Researcher: The target is the DUF2019 domain-containing protein from Eubacteriales.

Target sequence: MEQVQRLIEEFITACMRLQESEEAGDYKTTNLQYDKLKKIRANLRTIGKHAFEEIIPLISNENIYVRYNAAFSIIPIEPEKARNTLNEIANSRGIIAFTSKMTLQEWDNGNLKFD

Starting minibinder: ESSEEIIRIAIILFRAYAQKNEESLEEILEEYEGELDKIAELFRRALKEDDNEDDEDSKLVEKLIQLIEEYI

The predicted pose of the binder on its target:
């Protein structure tokens, strides 16, 4: 339980760092944070379904990058919630809205692959 | 098989182009050269599904596709 809570906190932290690096145009740090999120998802999956499901509440986080990455992560387990969240983000402003639009596009076209 | 990666790189490239950050743009094009065909296809799909072809994002995407095609 402490391990899962720590991974969720790391997920949130990585998303906030991702926002900072993306807004600064620091694409190498942006890539590092996406890789970290990928590892966090993998660790949560290794622990179990219950651990991975702890990402679900993050779709309501105050930070839009947290919401985007949580929604992306839960597509395989909560597709309706993921789609609703991605649509809300896509209708917002900034580069994350564009990212969400492209994610929805690739999902609808059958091009998204999940770990 | 990294659809997340292709979207990520596409967004990174889009941001560099939109910010007129030519140094980063050149580095990204070189680093991800092997993936540029997939990125261009992703952008073409985005234009196809957007009925508002005159918005600023669509115009940027069109120019970015041309840039990518010339680079390849």
């Amino acid at each position: 339980m402490e391990q899962v809570q720590r991974l969720i906190e790391e997920f949130i932290t990585a998303c906030m760092r991702l926002q900072e690096s993306e807004e600064a145009g620091d694409y190498k740090t942006t890539n590092l944070q996406y890789d970290k999120l990928k590892k966090i998802r993998a660790n949560l999956r290794t622990i179990g379904k219950h651990a991975f499901e702890e990402i679900i509440p993050l779709i309501s986080n105050e930070n839009i990058y947290v919401r985007y990455n949580a929604a992306f992560s839960i597509i395989p387990i909560e597709p309706e919630k993921a789609r609703n969240t991605l649509n809300e983000i896509a209708n917002s402003r900034g580069i994350i809205a564009f990212t969400s639009k492209m994610t929805l596009q690739e999902w609808d076209n059958g091009n998204l692959k999940f770990d | 098989e990294s659809s997340e990666e292709i979207i990520r790189i596409a967004i990174i490239l889009f941001r560099a182009y939109a910010q007129k950050n030519e140094e980063s743009l050149e580095e990204i094009l070189e680093e991800y050269e092997g993936e540029l065909d997939k990125i261009a296809e992703l952008f073409r799909r985005a234009l196809k599904e957007d009925d508002n072809e005159d918005d600023e994002d669509s115009k940027l995407v069109e120019k970015l596709i041309q840039l990518i095609e010339e680079y390849i």

Modeller: All structures and outcomes here are computed, not measured.

Researcher: The binder's Glu23, in helix 2, has no lasting contact with the target. How does Glu23→Lys look for binding?

Modeller: Very poor; predicted binding deteriorates sharply. Lys23 makes no lasting contact either, yet the binder shifts and its Ile7, Arg8 and Ile11 each lose an interaction. The charge reversal may act indirectly, but local contacts don't explain it.

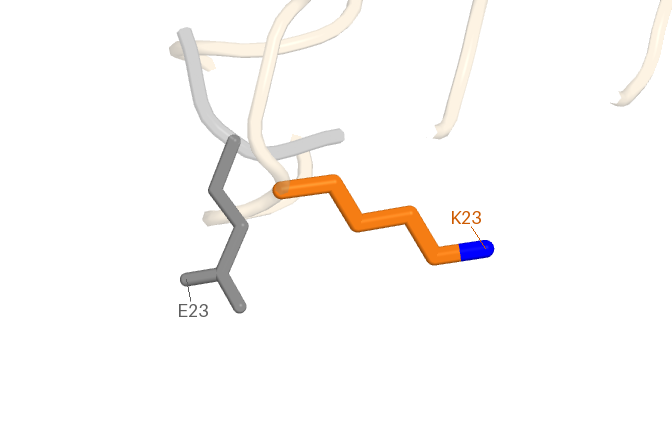
Glu23→Lys, with the old side chain gray and the new orange; target residues, blue in other close-ups, are too distant to appear. Only one of the repeated predictions is pictured each time, with dashes for its possible hydrogen bonds; the text follows the consensus of the predictions, so the two can differ.

Researcher: Glu4, in helix 1, forms a salt bridge with the target's Arg41 and rests against Phe72. If Glu4→Asp were the only difference, would binding remain the same?

Modeller: Yes, it is predicted to stay about level. The shorter Asp4 keeps Phe72 but loses the bridge, which apparently contributes little.

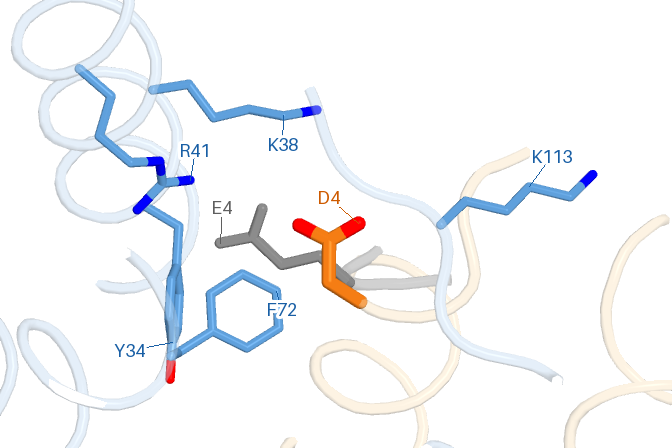
Glu4→Asp near the target's Arg41 and Phe72.

Researcher: Ile12, in helix 1, lies against the target's Tyr27 and Thr30. Up, down or flat: binding after Ile12→Phe?

Modeller: Up, in the prediction. Phe12 keeps both contacts and adds Asn31. The broad ring probably covers this patch more fully, outweighing a few contacts lost elsewhere. This mutant becomes the baseline.

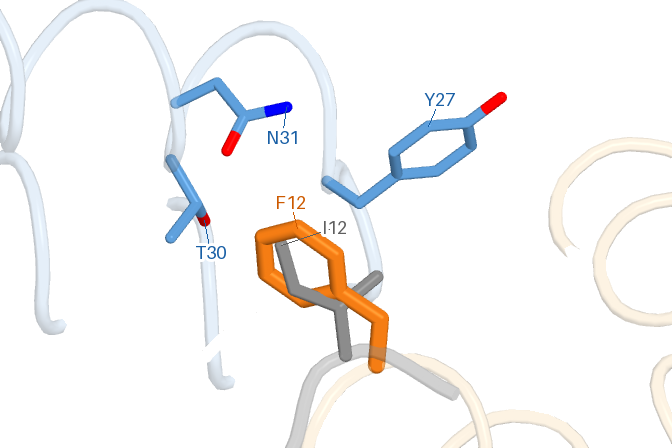
Ile12→Phe with the target's Tyr27, Thr30 and Asn31.

Researcher: Arg8, a turn away, hydrogen-bonds to the target's Asn31 and touches Tyr34. What would you anticipate from Arg8→Trp?

Modeller: A decline in predicted binding. Trp8 touches Thr30 and Tyr34 but gives up the hydrogen bond, and the binder's Ser3 loses its hold on target residues 111 to 113. A rigid ring seems a poor replacement for a flexible polar chain here.

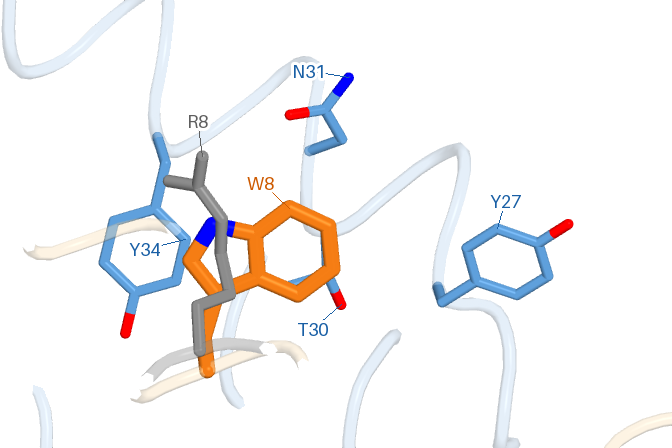
Arg8→Trp beside the target's Thr30, Asn31 and Tyr34.

Researcher: Leu42, in helix 2, sits against the target's Met102 and Glu106, and its backbone hydrogen-bonds to Gln105. Is Leu42→Glu a stronger or weaker binder than the baseline?

Modeller: Weaker, as modelled. Glu42 holds no stable contact, and the binder moves. A carboxylate is probably unwelcome beside a nonpolar methionine and another acid.

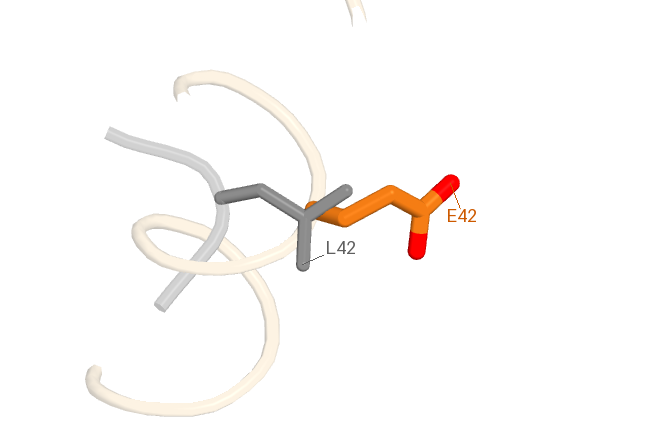
Leu42→Glu, with no target residue near enough to draw.

Researcher: Phe14, in helix 1, contacts the target's Ile95 and Phe98. What is the net effect of Phe14→Lys?

Modeller: Essentially none on predicted binding, so the baseline stays. Lys14 loses Ile95 but retains Phe98. Its long hydrocarbon stem may partly stand in for the ring.

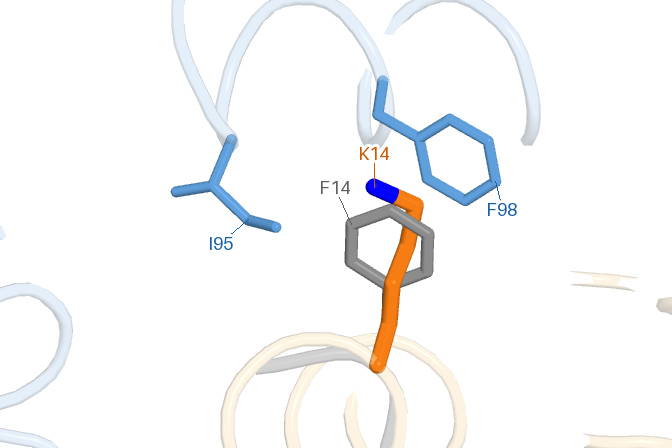
Phe14→Lys with the target's Ile95 and Phe98.

Researcher: Ile11, in the same helix, touches the target's Ile95, Phe98 and Thr99. How does Ile11→Asp look?

Modeller: Poor; computed binding deteriorates. Asp11 hydrogen-bonds to Thr99 but loses Ile95 and Phe98. That bond probably cannot repay the cost of placing a charge among nonpolar side chains.

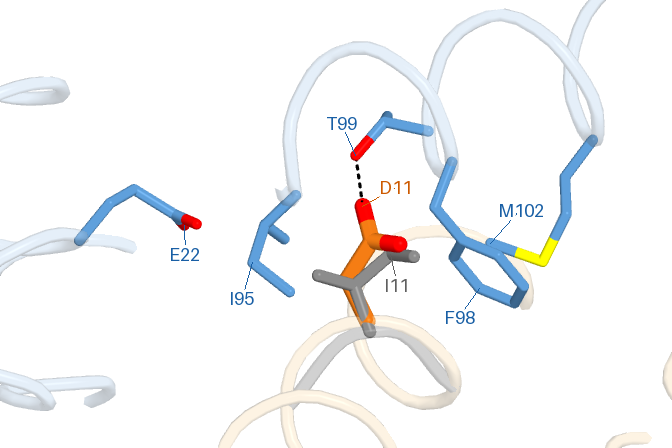
Ile11→Asp among the target's Ile95, Phe98 and Thr99.

Researcher: Ile7, a turn earlier, rests on the target's Met102 and Glu106. With Ile7→Thr alone, would binding remain the same?

Modeller: No, it is predicted to fall steeply. Thr7 only grazes those residues, and the binder's Ser3 and Leu42 each lose a hydrogen bond. This spot seems to need isoleucine's nonpolar bulk.

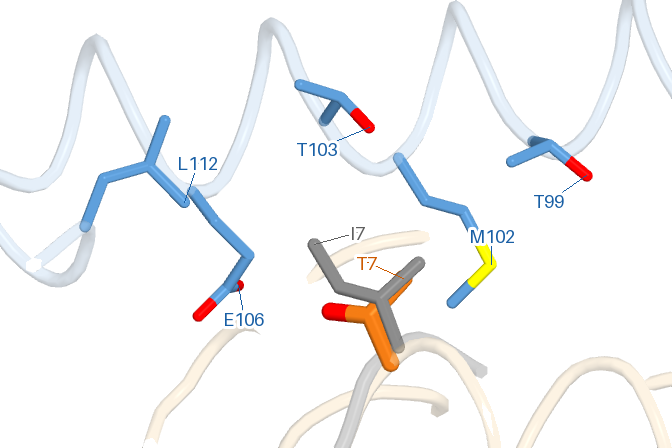
Ile7→Thr facing the target's Met102 and Glu106.

Researcher: Back to Ile11, against the target's Ile95, Phe98 and Thr99. Up, down or flat after Ile11→Thr?

Modeller: Predicted binding goes up. Thr11 hydrogen-bonds to Thr99 while still touching Phe98, and the binder's Arg15 picks up Ile95. Unlike aspartate, threonine supplies that bond without a charge and keeps a methyl group for packing, which may explain the difference. The baseline now carries Phe12 and Thr11.

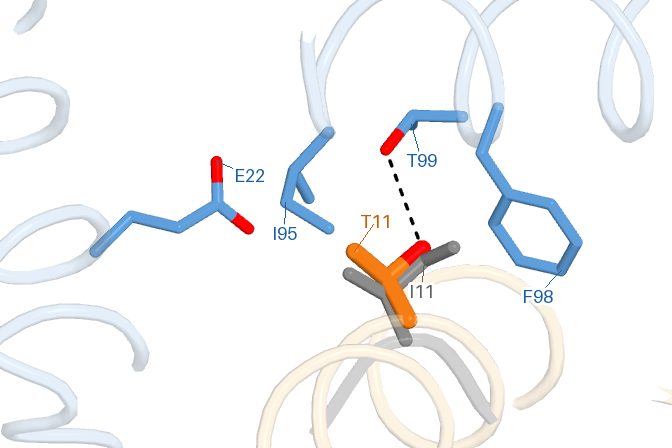
Ile11→Thr with the target's Ile95, Phe98 and Thr99.

Researcher: Phe14 still meets the target's Ile95 and Phe98. What would you anticipate from Phe14→Asp?

Modeller: A decline in modelled binding. Asp14 keeps only Phe98. So did lysine, without a penalty, so the likelier problem is a short side chain holding its negative charge close to a nonpolar surface.

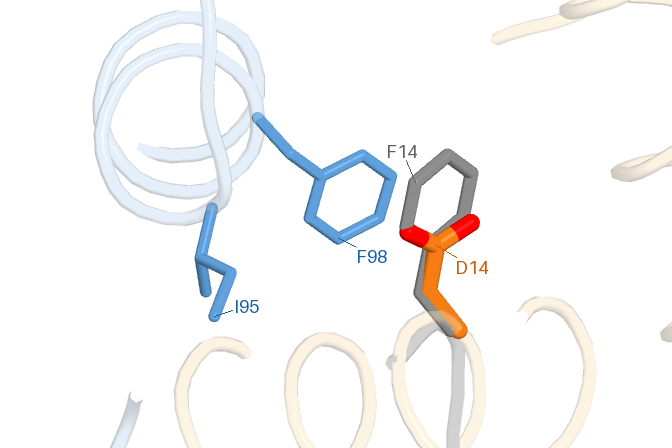
Phe14→Asp beside the target's Ile95 and Phe98.

Researcher: And Phe14→Met, facing that same pair: stronger or weaker than the baseline?

Modeller: Stronger, by prediction. Met14 touches both Ile95 and Phe98. Nearby, the binder's Ala10 gains Met102 and Gln19 gains a hydrogen bond, while Thr11 and Phe43 lose Phe98. A flexible nonpolar chain may let the helix settle more comfortably than the ring does. Met14 joins the baseline.

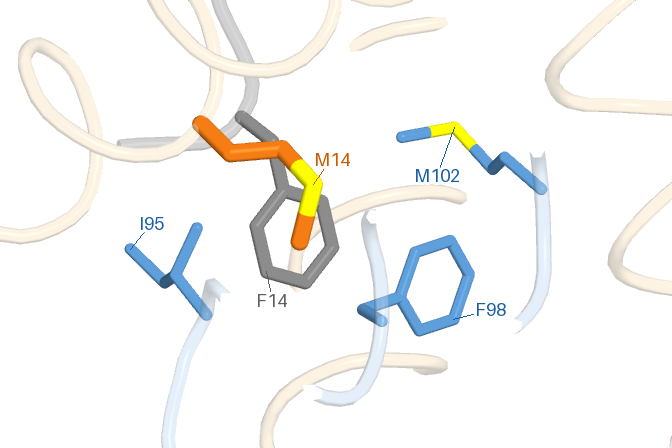
Phe14→Met with the target's Ile95, Phe98 and Met102.

Researcher: Arg45, in helix 2, touches the target's Gln105 and forms a salt bridge with Glu106. What is the net effect of Arg45→Lys?

Modeller: No real change in expected binding. Lys45 keeps Gln105 and loses the bridge, while the binder's Ser3 gains a hydrogen bond to Glu106. Either the bridge matters little or that bond compensates.

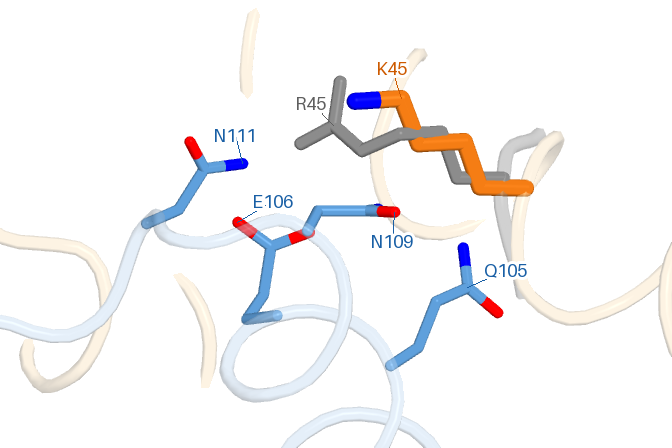
Arg45→Lys near the target's Gln105 and Glu106.

Researcher: Gln19, in helix 1, hydrogen-bonds to the backbone of the target's Glu23. How does Gln19→Arg look?

Modeller: Unremarkable, with predicted binding about unchanged, so Gln19 stays. Arg19 keeps that bond, and also touches Ala24 and bonds to its backbone. The additions may be offset by the cost of immobilizing a longer side chain.

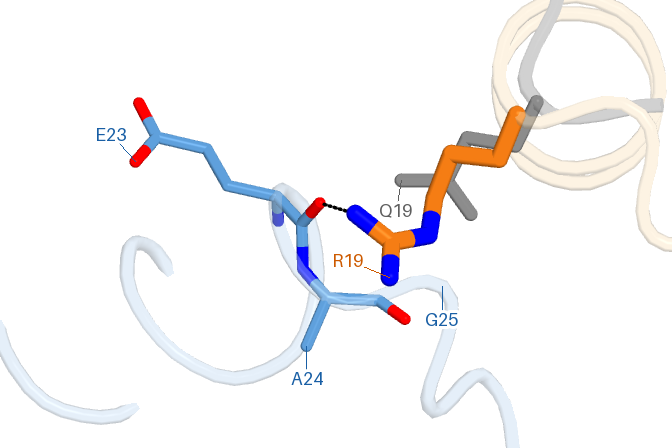
Gln19→Arg by the target's Glu23, Ala24 and Gly25.

Researcher: Glu41, in helix 2, makes no persistent target contact. With only Glu41→Pro, would binding remain the same?

Modeller: Yes, roughly, according to the prediction. Pro41 also stays clear of the target. Proline often disrupts helices, but the modelled interface appears to tolerate it here.

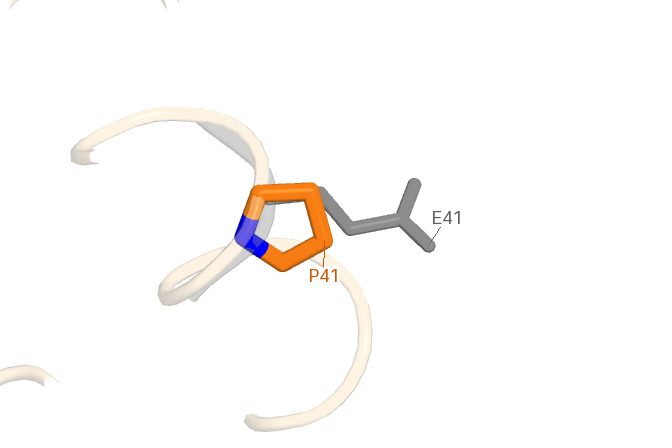
Glu41→Pro, with no target residue within drawing range.

Researcher: Ile28, also in helix 2, leans on the target's Tyr27. Up, down or flat after Ile28→Val?

Modeller: Far down, as computed. Val28 still touches Tyr27, but the binder's Phe12 loses Asn31, and Thr11 and Arg15 lose interactions with Glu22. Removing one carbon may disturb the packing that positions helix 1, though the contact at 28 itself doesn't explain so large a drop.

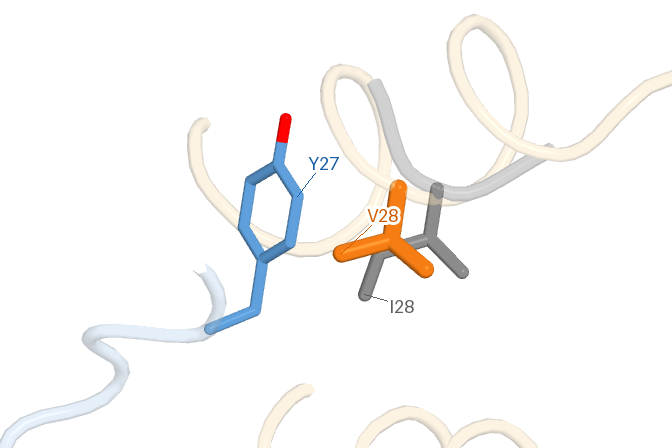
Ile28→Val against the target's Tyr27.

Researcher: In the current baseline, Glu4 touches only the target's Phe72. What would you anticipate from Glu4→Val?

Modeller: Essentially no change in predicted binding. Val4 touches Phe72 too. Together with the aspartate result, this suggests that neither charge nor length matters much here.

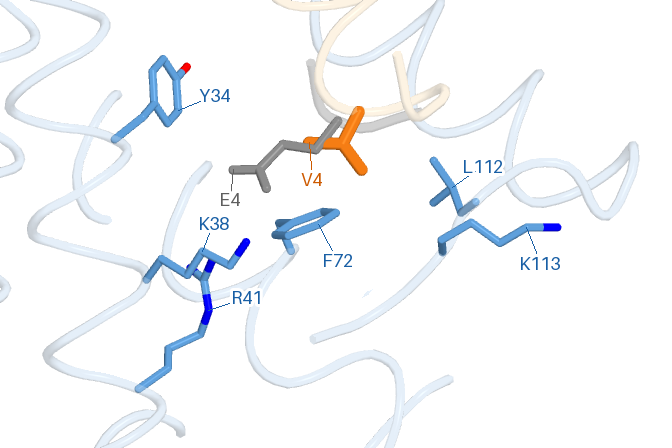
Glu4→Val near the target's Tyr34, Arg41 and Phe72.

Researcher: Which design comes out best overall?

Modeller: The one carrying the substitutions Ile11→Thr, Ile12→Phe and Phe14→Met. Its interface is modelled with confidence, and its predicted binding is far better than the starting design's.

Final sequence: ESSEEIIRIATFLMRAYAQKNEESLEEILEEYEGELDKIAELFRRALKEDDNEDDEDSKLVEKLIQLIEEYI

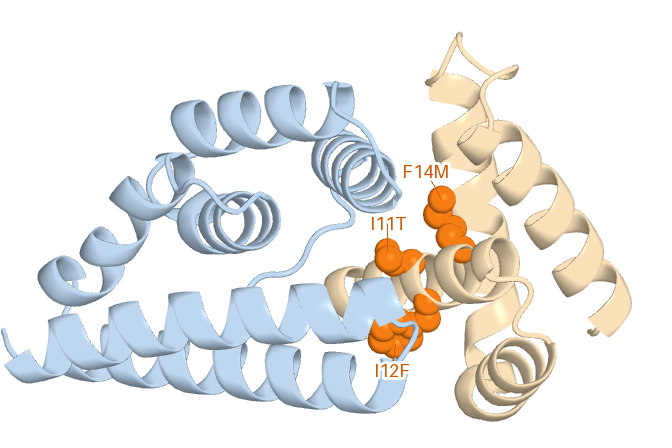
The final complex, with the target pale blue, the binder pale orange and the changed side chains as orange spheres.

Researcher: So what does this target want from a binder?

Modeller: The predictions favor close packing from helices 1 and 2, with a few well-placed hydrogen bonds. Against the target's Met102 and Glu106, they favor the sizeable nonpolar Ile7 and Leu42. Around its Tyr27, Thr30 and Asn31, they favor an aromatic ring at binder position 12, isoleucine at 28 and a hydrogen-bonding arginine at 8. A small, neutral threonine at 11 suits the target's Thr99, and a flexible methionine at 14 suits its Ile95 and Phe98.

Positions 4, 19, 41 and 45 tolerate the changes tried, and the salt bridges from 4 and 45 look dispensable. The predictions argue against acids at 11, 14 and 42, smaller side chains at 7 and 28, tryptophan at 8, and lysine at 23, even though that position makes no lasting contact with the target.